# Editing a nanobody against a four-helix bundle copper-binding protein

Target, a four-helix bundle copper-binding protein: MINTEFSKCISACTNCSLICTECATSCLKEKDLEMMRECIQRCLECADICQLCVRMQQHNSPFLKEICELCAKICEYCAEECEKHSHDHCKKCAEACRQCAEECRKIAM

Starting nanobody, numbered sequentially rather than by an antibody scheme: QLQLVESGGGLVQAGGSMRLSCAASRNTGKFVVGWHRQAPGKQRELVAKIYYDATRYADSVKGRFTISRDNTKNTVYLQMNSLKVEDTAVYYCAAFDFRTGADYWGQGTQVTVSS

This is the structural model for those sequences.
């Protein structure tokens, strides 16, 4: 393990992608889908950007700063919506997104 | 509104050490906080910055300067060791908010390194 910041960021993004995917599918099982519509959309977008961020870190992309900055913004955007809901899967997703955004900003700084 | 006040500057002999403090009017945990310096006739340059546990340093100070913070005191420190005459400058504390793009700057503190 040569760069601890890369390891933490990759782990946080991987976890966030999986949790956001689970959150989106759990939202589809809720009674009020109209209430959950925005959360579903943001979770899917967050899952996508987190996967891309992991791949670009593993490829040592010259664009890591930009992609990590965008990933942090999308994760925060997702967390803001998930925090409006009391469902356990939304709380879990918001926590993962906030942690991921923090780690991505450490890379992008 | 965020206010930053630097302290700890002064006169020190080459090879010596000095610690600067940047006291913030409120918690800066969500800010990138850093030290910049401006020597006479030169452009202001970044010295060090900190965001959570991540730190970055200018090449000219790596291994000699250490940035740290104490969130219980809302204070960021710059420990300067093995000081050189070329480290003579006004040192400024600055904080950057990623979310809004806002910059906040202190008044500066003079550091003078004599040979």
């Amino acid at each position: 393990m040569i760069n601890t910041e890369f390891s933490k960021c990759i782990s946080a993004c991987t976890n966030c992608s999986l949790i956001c995917t689970e959150c989106a599918t759990s939202c589809l099982k809720e009674k009020d889908l109209e209430m959950m519509r925005e959360c579903i959309q943001r979770c899917l977008e967050c899952a996508d950007i987190c996967q891309l961020c992991v791949r670009m870190q593993q490829h040592n992309s010259p664009f890591l700063k930009e992609i990590c900055e965008l990933c942090a913004k999308i994760c925060e955007y997702c967390a803001e919506e998930c925090e409006k809901h009391s469902h356990d899967h939304c709380k879990k997703c918001a926590e993962a997104c906030r942690q991921c955004a923090e780690e991505c900003r450490k890379i992008a700084m | 509104q965020l206010q930053l006040v630097e302290s700890g500057g002064g006169l020190v002999q080459a090879g010596g050490s000095m610690r600067l403090s940047c006291a913030a009017s409120r918690n800066t945990g969500k800010f990138v906080v850093g030290w910049h310096r401006q020597a006479p006739g030169k452009q202001r340059e970044l010295v060090a910055k900190i965001y959570y546990d991540a730190t970055r340093y200018a090449d000219s100070v790596k291994g000699r300067f250490t940035i740290s913070r104490d969130n219980t005191k809302n204070t960021v420190y710059l420990q300067m060791n093995s000081l050189k005459v070329e480290d003579t400058a006004v040192y400024y504390c600055a904080a950057f908010d990623f979310r809004t793009g806002a910059d906040y700057w202190g008044q500066g503190t003079q550091v003078t390194v004599s040979s």

All structures and outcomes here are predictions from a structural model, and none has been checked by measurement.

## Mutant 1

Should I50→R/A54→G go into the affinity-maturation round?

Result: No; it is predicted to undermine binding severely.

In the starting binder's CDR2, I50 only grazes target M109, while A54 rests against target K106. The mutant has no reliable pose, so its contacts are unknown. A long, charged arginine may fit poorly, or glycine may loosen the loop. The starting nanobody remains the best design so far.

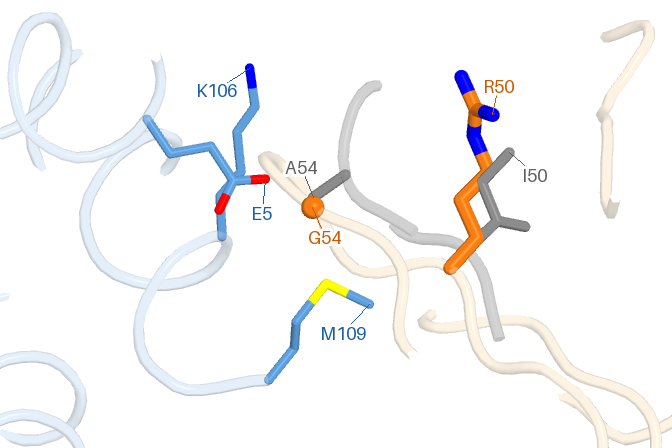
I50→R/A54→G overlaid on the earlier pose near target E5, K106 and M109, with old side chains gray, new ones orange and target residues blue. The close-ups each come from a single predicted structure, whose polar contacts are dashed; only those that persist from model to model count as bonds in the text.

## Mutant 2

How does Y51→D/Y52→K stack up against the best design so far on binding?

Result: Far behind it, by prediction.

Binder Y51 lies against target R105, K106 and M109, and its CDR2 neighbor Y52 against target E102 and K106. With both replaced, the model cannot place the binder confidently. Aspartate might seem suited to this positive patch, but it probably cannot cover the nonpolar stretches of those side chains as a ring does.

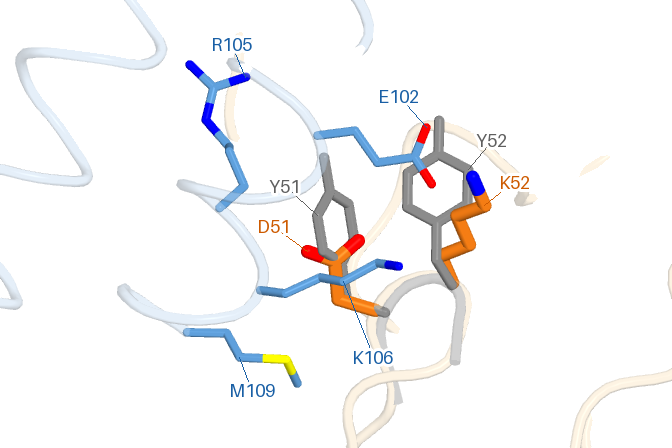
Y51→D/Y52→K overlaid on the earlier pose, with target E102, R105, K106 and M109.

## Mutant 3

Is Y51→W/F98→E worth pursuing for binding?

Result: No, it is expected to bind much worse.

Binder Y51 in CDR2 and F98 in CDR3 both contact target R105 and M109. One ring grows, the other gives way to an acid, and no convincing complex emerges. Crowding, lost nonpolar contact or both could be responsible.

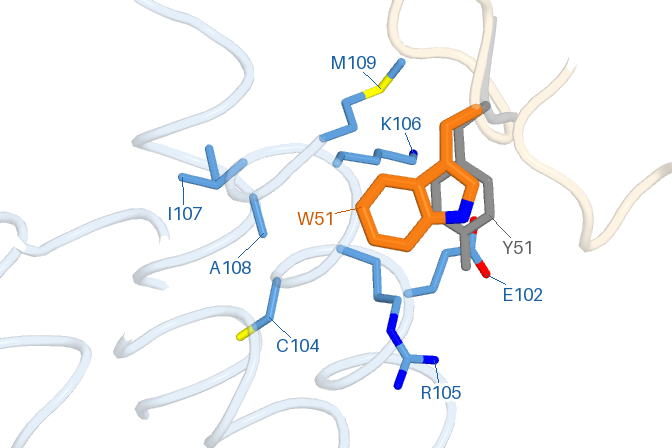
Y51→W overlaid on the earlier pose, among target residues including R105, K106 and M109.

## Mutant 4

True or false: K49→V/F98→E would cost the binder some of its binding to the target.

Result: True; much of the predicted binding is lost.

Binder K49, in CDR2, leans on target M109, as does binder F98. The mutant's placement is uncertain. Valine may be too short to reach the methionine, and glutamate is a poor partner for it. Both mutants with F98→E fare badly, though neither isolates that edit.

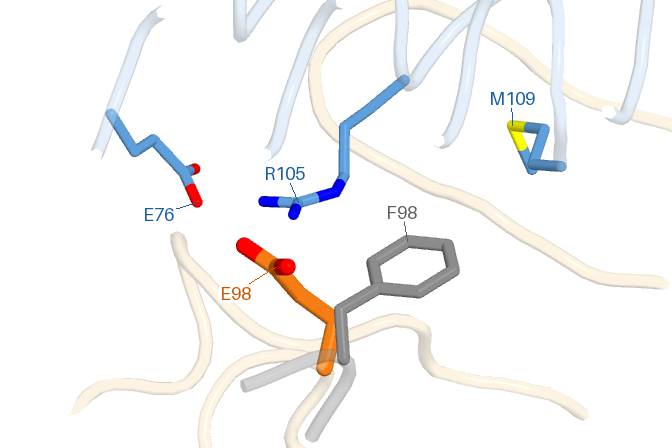
F98→E overlaid on the earlier pose, with target E76, R105 and M109.

## Mutant 5

Does the Y51→W/F98→Y mutant bind the target more tightly than the best design so far?

Result: No; modelled binding is weaker.

Both binder positions that meet target R105 and M109 stay aromatic, yet no dependable pose results. The loss is smaller than in mutant 3, which differs only at position 98, so tyrosine appears to suit that site better than glutamate.

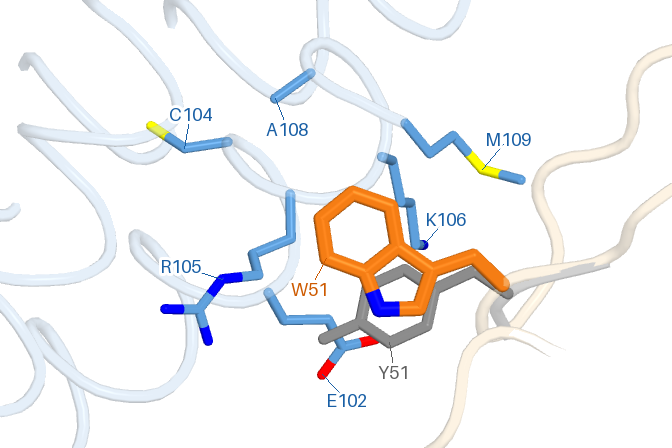
Y51→W overlaid on the earlier pose, near target residues including E102, R105, K106 and M109.

## Mutant 6

Should Y52→L/D53→E/F98→Y go into the affinity-maturation round?

Result: Yes; it is predicted to boost binding.

Binder L52 keeps the tyrosine's contacts with target E102 and K106. Binder E53 retains salt bridges to target K8 and K106 and now also lies along K106, although it approaches the like-charged target E103. Binder Y98 touches target R105 but no longer M109. These contacts alone do not reveal which edit helps. All three are carried forward.

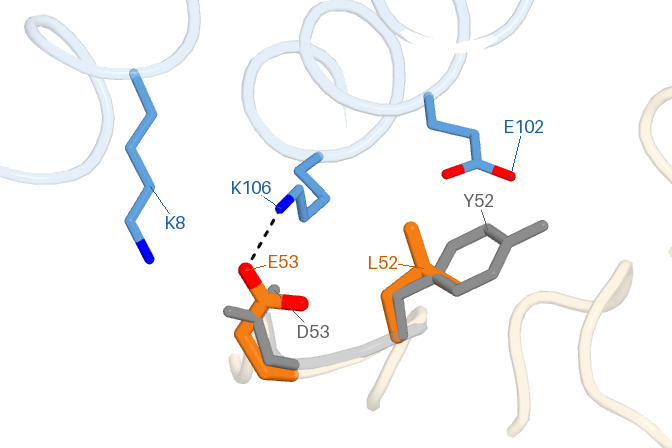
Y52→L/D53→E, with target K8, E102 and K106.

## Mutant 7

How does R56→K/G101→E compare with the best design so far on binding?

Result: Roughly level, in the model.

Binder R56, in CDR2, forms a salt bridge with target E5 and a hydrogen bond to the target's K106 backbone. Lysine gives up both, bonding instead to the backbone of target M109 while staying against that residue. In CDR3, binder E101 pairs with target K73, where glycine has no steady partner, and binder K30 gains a salt bridge to target E102. Gains and losses may cancel. Neither edit is kept here.

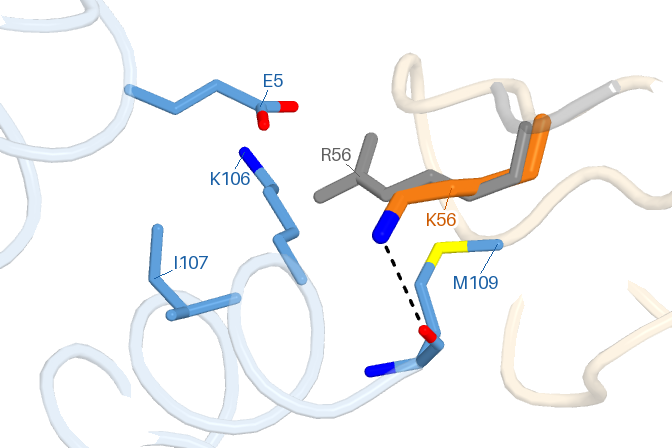
R56→K, with target E5, K106, I107 and M109.

## Mutant 8

Is E53→D/Y98→F worth pursuing?

Result: Not for binding, which is predicted to be about the same.

Binder D53 still bridges to target K8 and K106, and binder F98 still meets target R105. Binder R99 also comes near the like-charged target R98. These reversions leave Y52→L as the only difference from the start, pointing to leucine as the source of mutant 6's gain, perhaps through a better fit. The best design so far keeps E53 and Y98.

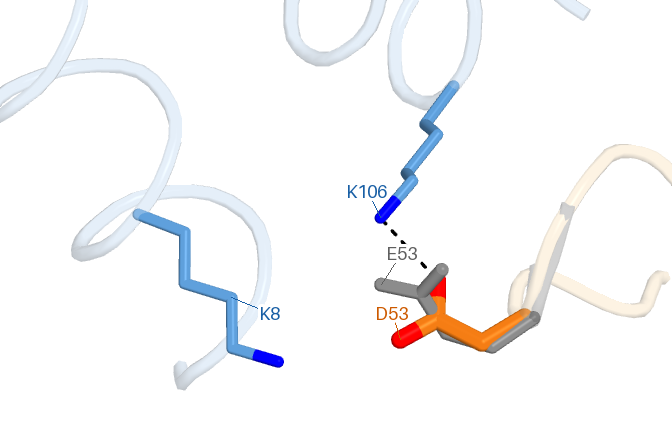
E53→D, with target K8 and K106.

## Mutant 9

True or false: V32→L/R56→K would cost the binder some of its binding.

Result: False; it gains predicted binding.

In CDR1, binder V32 brushes target M109, whereas L32 has no steady contact. Binder K56 again trades arginine's links with target E5 and K106 for a hydrogen bond to the M109 backbone. Elsewhere, binder K30 pairs with target E102, binder A54 meets target M109, and binder E53 is no longer close to target E103, though binder R99 nears target R98.

Since R56→K brings no net gain in mutant 7, leucine may help indirectly by shaping the loops, but neither edit is tested alone. Both are carried forward.

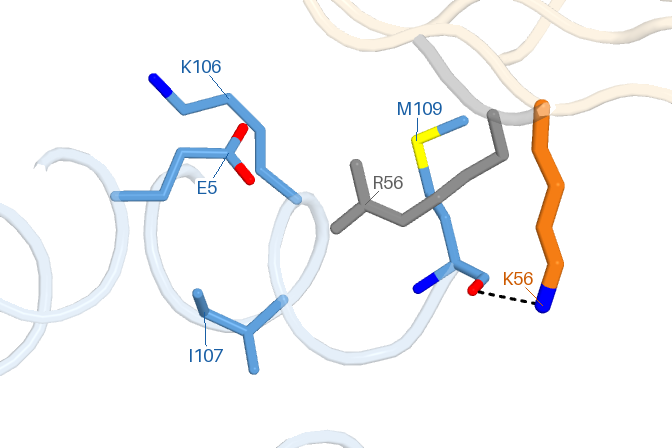
R56→K, beside target E5, K106, I107 and M109.

## Mutant 10

Does the K49→V/E53→S mutant bind more tightly than the best design so far?

Result: No; computed binding is far weaker.

The edits shorten binder K49, which rests on target M109, and remove the acid that pairs with target K8 and K106. No trustworthy pose remains. Neutral serine cannot make those salt bridges, but K49→V also features in mutant 4's large loss, so either edit may be at fault.

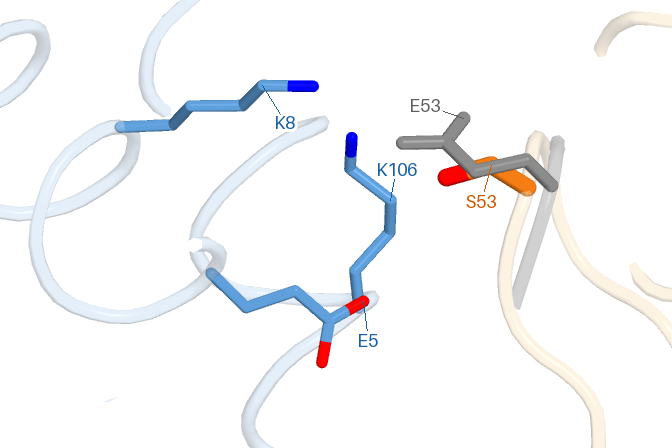
E53→S overlaid on the earlier pose, with target E5, K8 and K106.

## Mutant 11

Should G101→E/A102→R go into the affinity-maturation round?

Result: Yes; the model suggests it boosts binding.

Neither original CDR3 residue has a steady target contact. Binder E101 adds a salt bridge to target K73, while binder R102 finds no lasting partner. Binder R99 also loses contact with target R98, plausibly easing repulsion. The same bridge appears in mutant 7 without a net gain, so it may not explain everything. Both edits are carried forward.

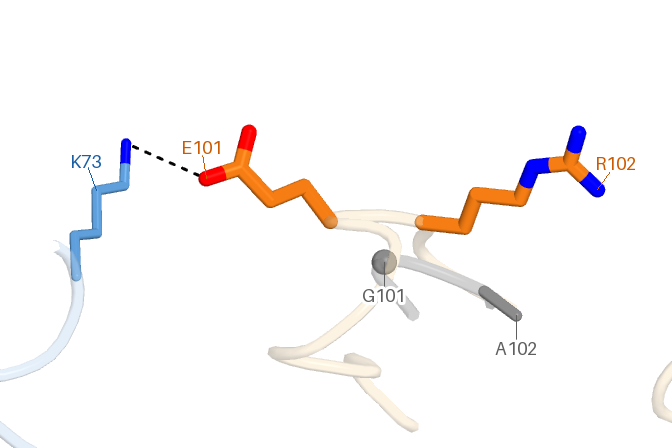
G101→E/A102→R, with target K73.

## Mutant 12

How does L52→R/E53→D/E101→D stack up against the best design so far?

Result: Behind it on predicted binding.

Binder R52 keeps leucine's contacts and adds a salt bridge to target E102, but binder K30 loses its own bridge to that residue. Binder D53 and D101 still pair with target K106 and K73, respectively. Arginine may merely displace an existing partner, and the shorter acids may reach less comfortably. The edits are dropped.

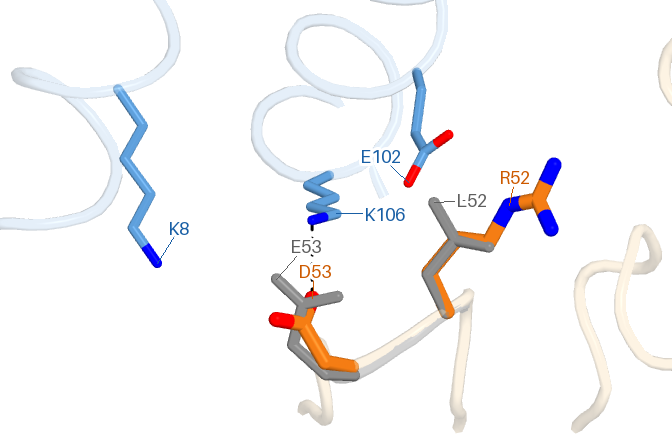
L52→R/E53→D, with target K8, E102 and K106.

## Mutant 13

Is Y51→D/T55→G worth pursuing for binding?

Result: No, it is predicted to bind far worse.

Binder Y51 now spans target E102, R105, K106 and M109, while binder T55, also in CDR2, only skims M109. The mutant cannot be placed reliably. Losing the ring is the likelier cause, echoing mutant 2, although glycine could also unsettle the loop.

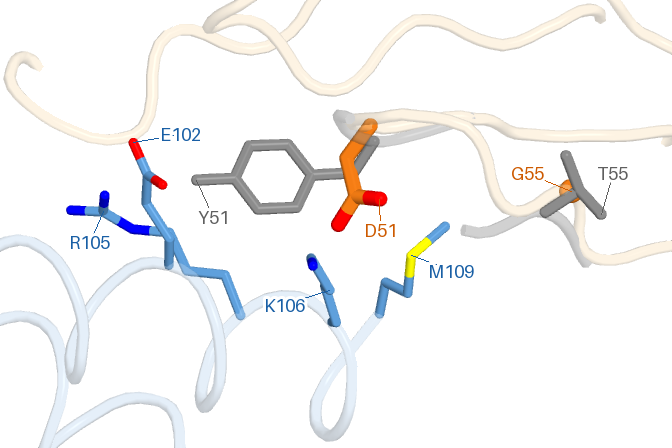
Y51→D/T55→G overlaid on the earlier pose, with target E102, R105, K106 and M109.

## Mutant 14

True or false: Y51→A/E53→W/E101→D would cost the binder some of its binding.

Result: True; the expected loss is large.

Alanine removes the binder's central ring, and tryptophan puts uncharged bulk where an acid pairs with target K106. The model settles on no clear pose. Binder D101 can reach target K73 in mutant 12, so the two CDR2 edits are the stronger suspects.

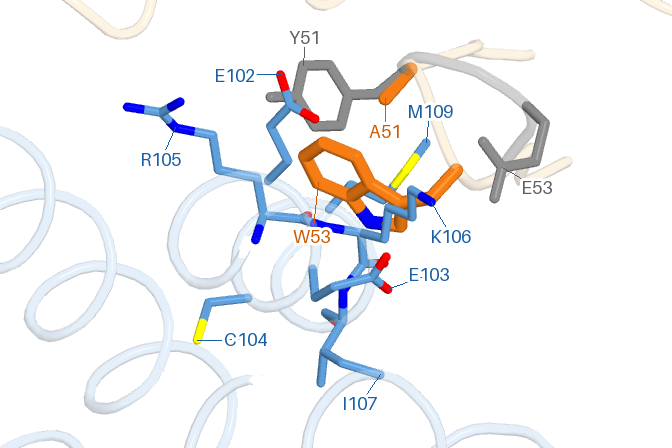
Y51→A/E53→W overlaid on the earlier pose, among target residues including E102, R105, K106 and M109.

## Mutant 15

Does the K49→W/Y51→E/L52→Y mutant bind more tightly than the best design so far?

Result: No; modelled binding is much weaker.

These edits put a bulky ring beside target M109, swap the central tyrosine for an acid and undo the helpful leucine facing target E102 and K106. Each could disturb the fit, and without a credible pose the contacts cannot separate them.

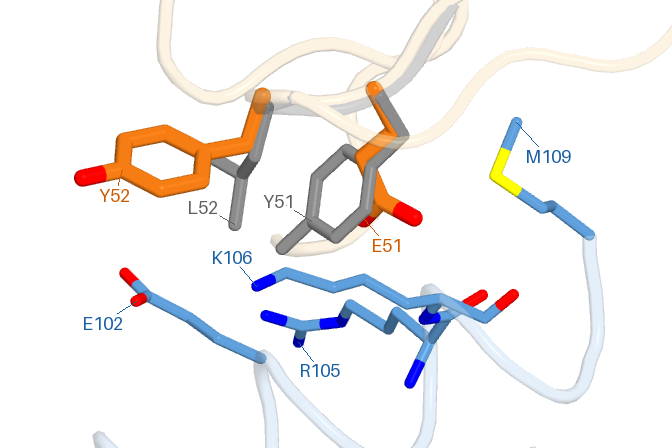
Y51→E/L52→Y overlaid on the earlier pose, with target E102, R105, K106 and M109.

## Mutant 16

Should E53→D/K56→R/Y98→F go into the affinity-maturation round?

Result: Optional; predicted binding is essentially unaffected.

Binder D53 keeps the salt bridge to target K106, and binder F98 stays against target R105. Binder R56 regains the bridge to target E5 and moves its hydrogen bond from the target's M109 backbone to that of K106. Each swap preserves charge or aromatic character, which probably explains the tolerance. None is kept.

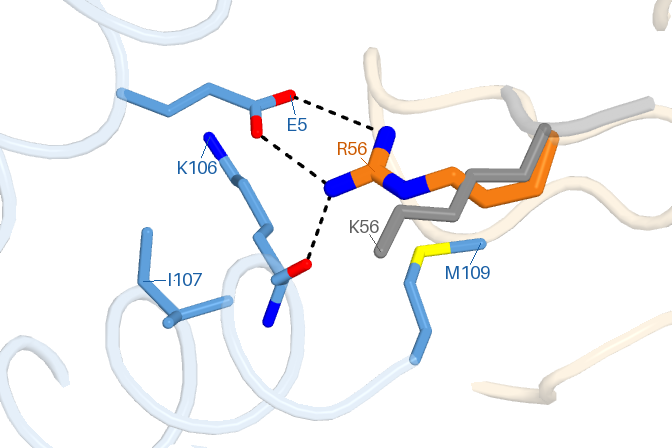
K56→R, with target E5, K106, I107 and M109.

## What this target wants from a binder

The best design overall is mutant 11: QLQLVESGGGLVQAGGSMRLSCAASRNTGKFLVGWHRQAPGKQRELVAKIYLEATKYADSVKGRFTISRDNTKNTVYLQMNSLKVEDTAVYYCAAFDYRTERDYWGQGTQVTVSS

It carries V32→L/Y52→L/D53→E/R56→K/F98→Y/G101→E/A102→R. Its predicted binding is far better than the starting nanobody's, with moderate confidence in the modelled interface.

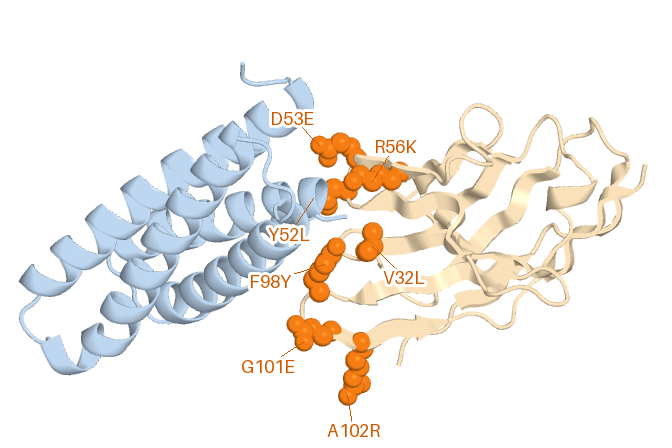
The final complex, with the target pale blue, the binder pale orange and side chains that differ from the start as orange spheres.

The predictions favor a CDR2 that covers target E102, R105 and K106, on a helix, and M109 in the loop beyond. At its center they favor tyrosine at binder position 51, leucine at 52 and either acid at 53 to pair with target K106. Around target M109, they favor keeping binder K49, with lysine or arginine at 56.

In CDR3, the model accepts phenylalanine or tyrosine at 98 against target R105, and favors E101, facing target K73, together with binder R102. In the final CDR1, K30 pairs with target E102 and L32 touches target M109.

The predictions argue against replacing binder Y51 or K49, removing the acid at 53, putting an acid at 98 or a positive charge at 52, and adding glycines to CDR2. Each of these warnings rests on combined edits, so the share of any single edit remains an inference.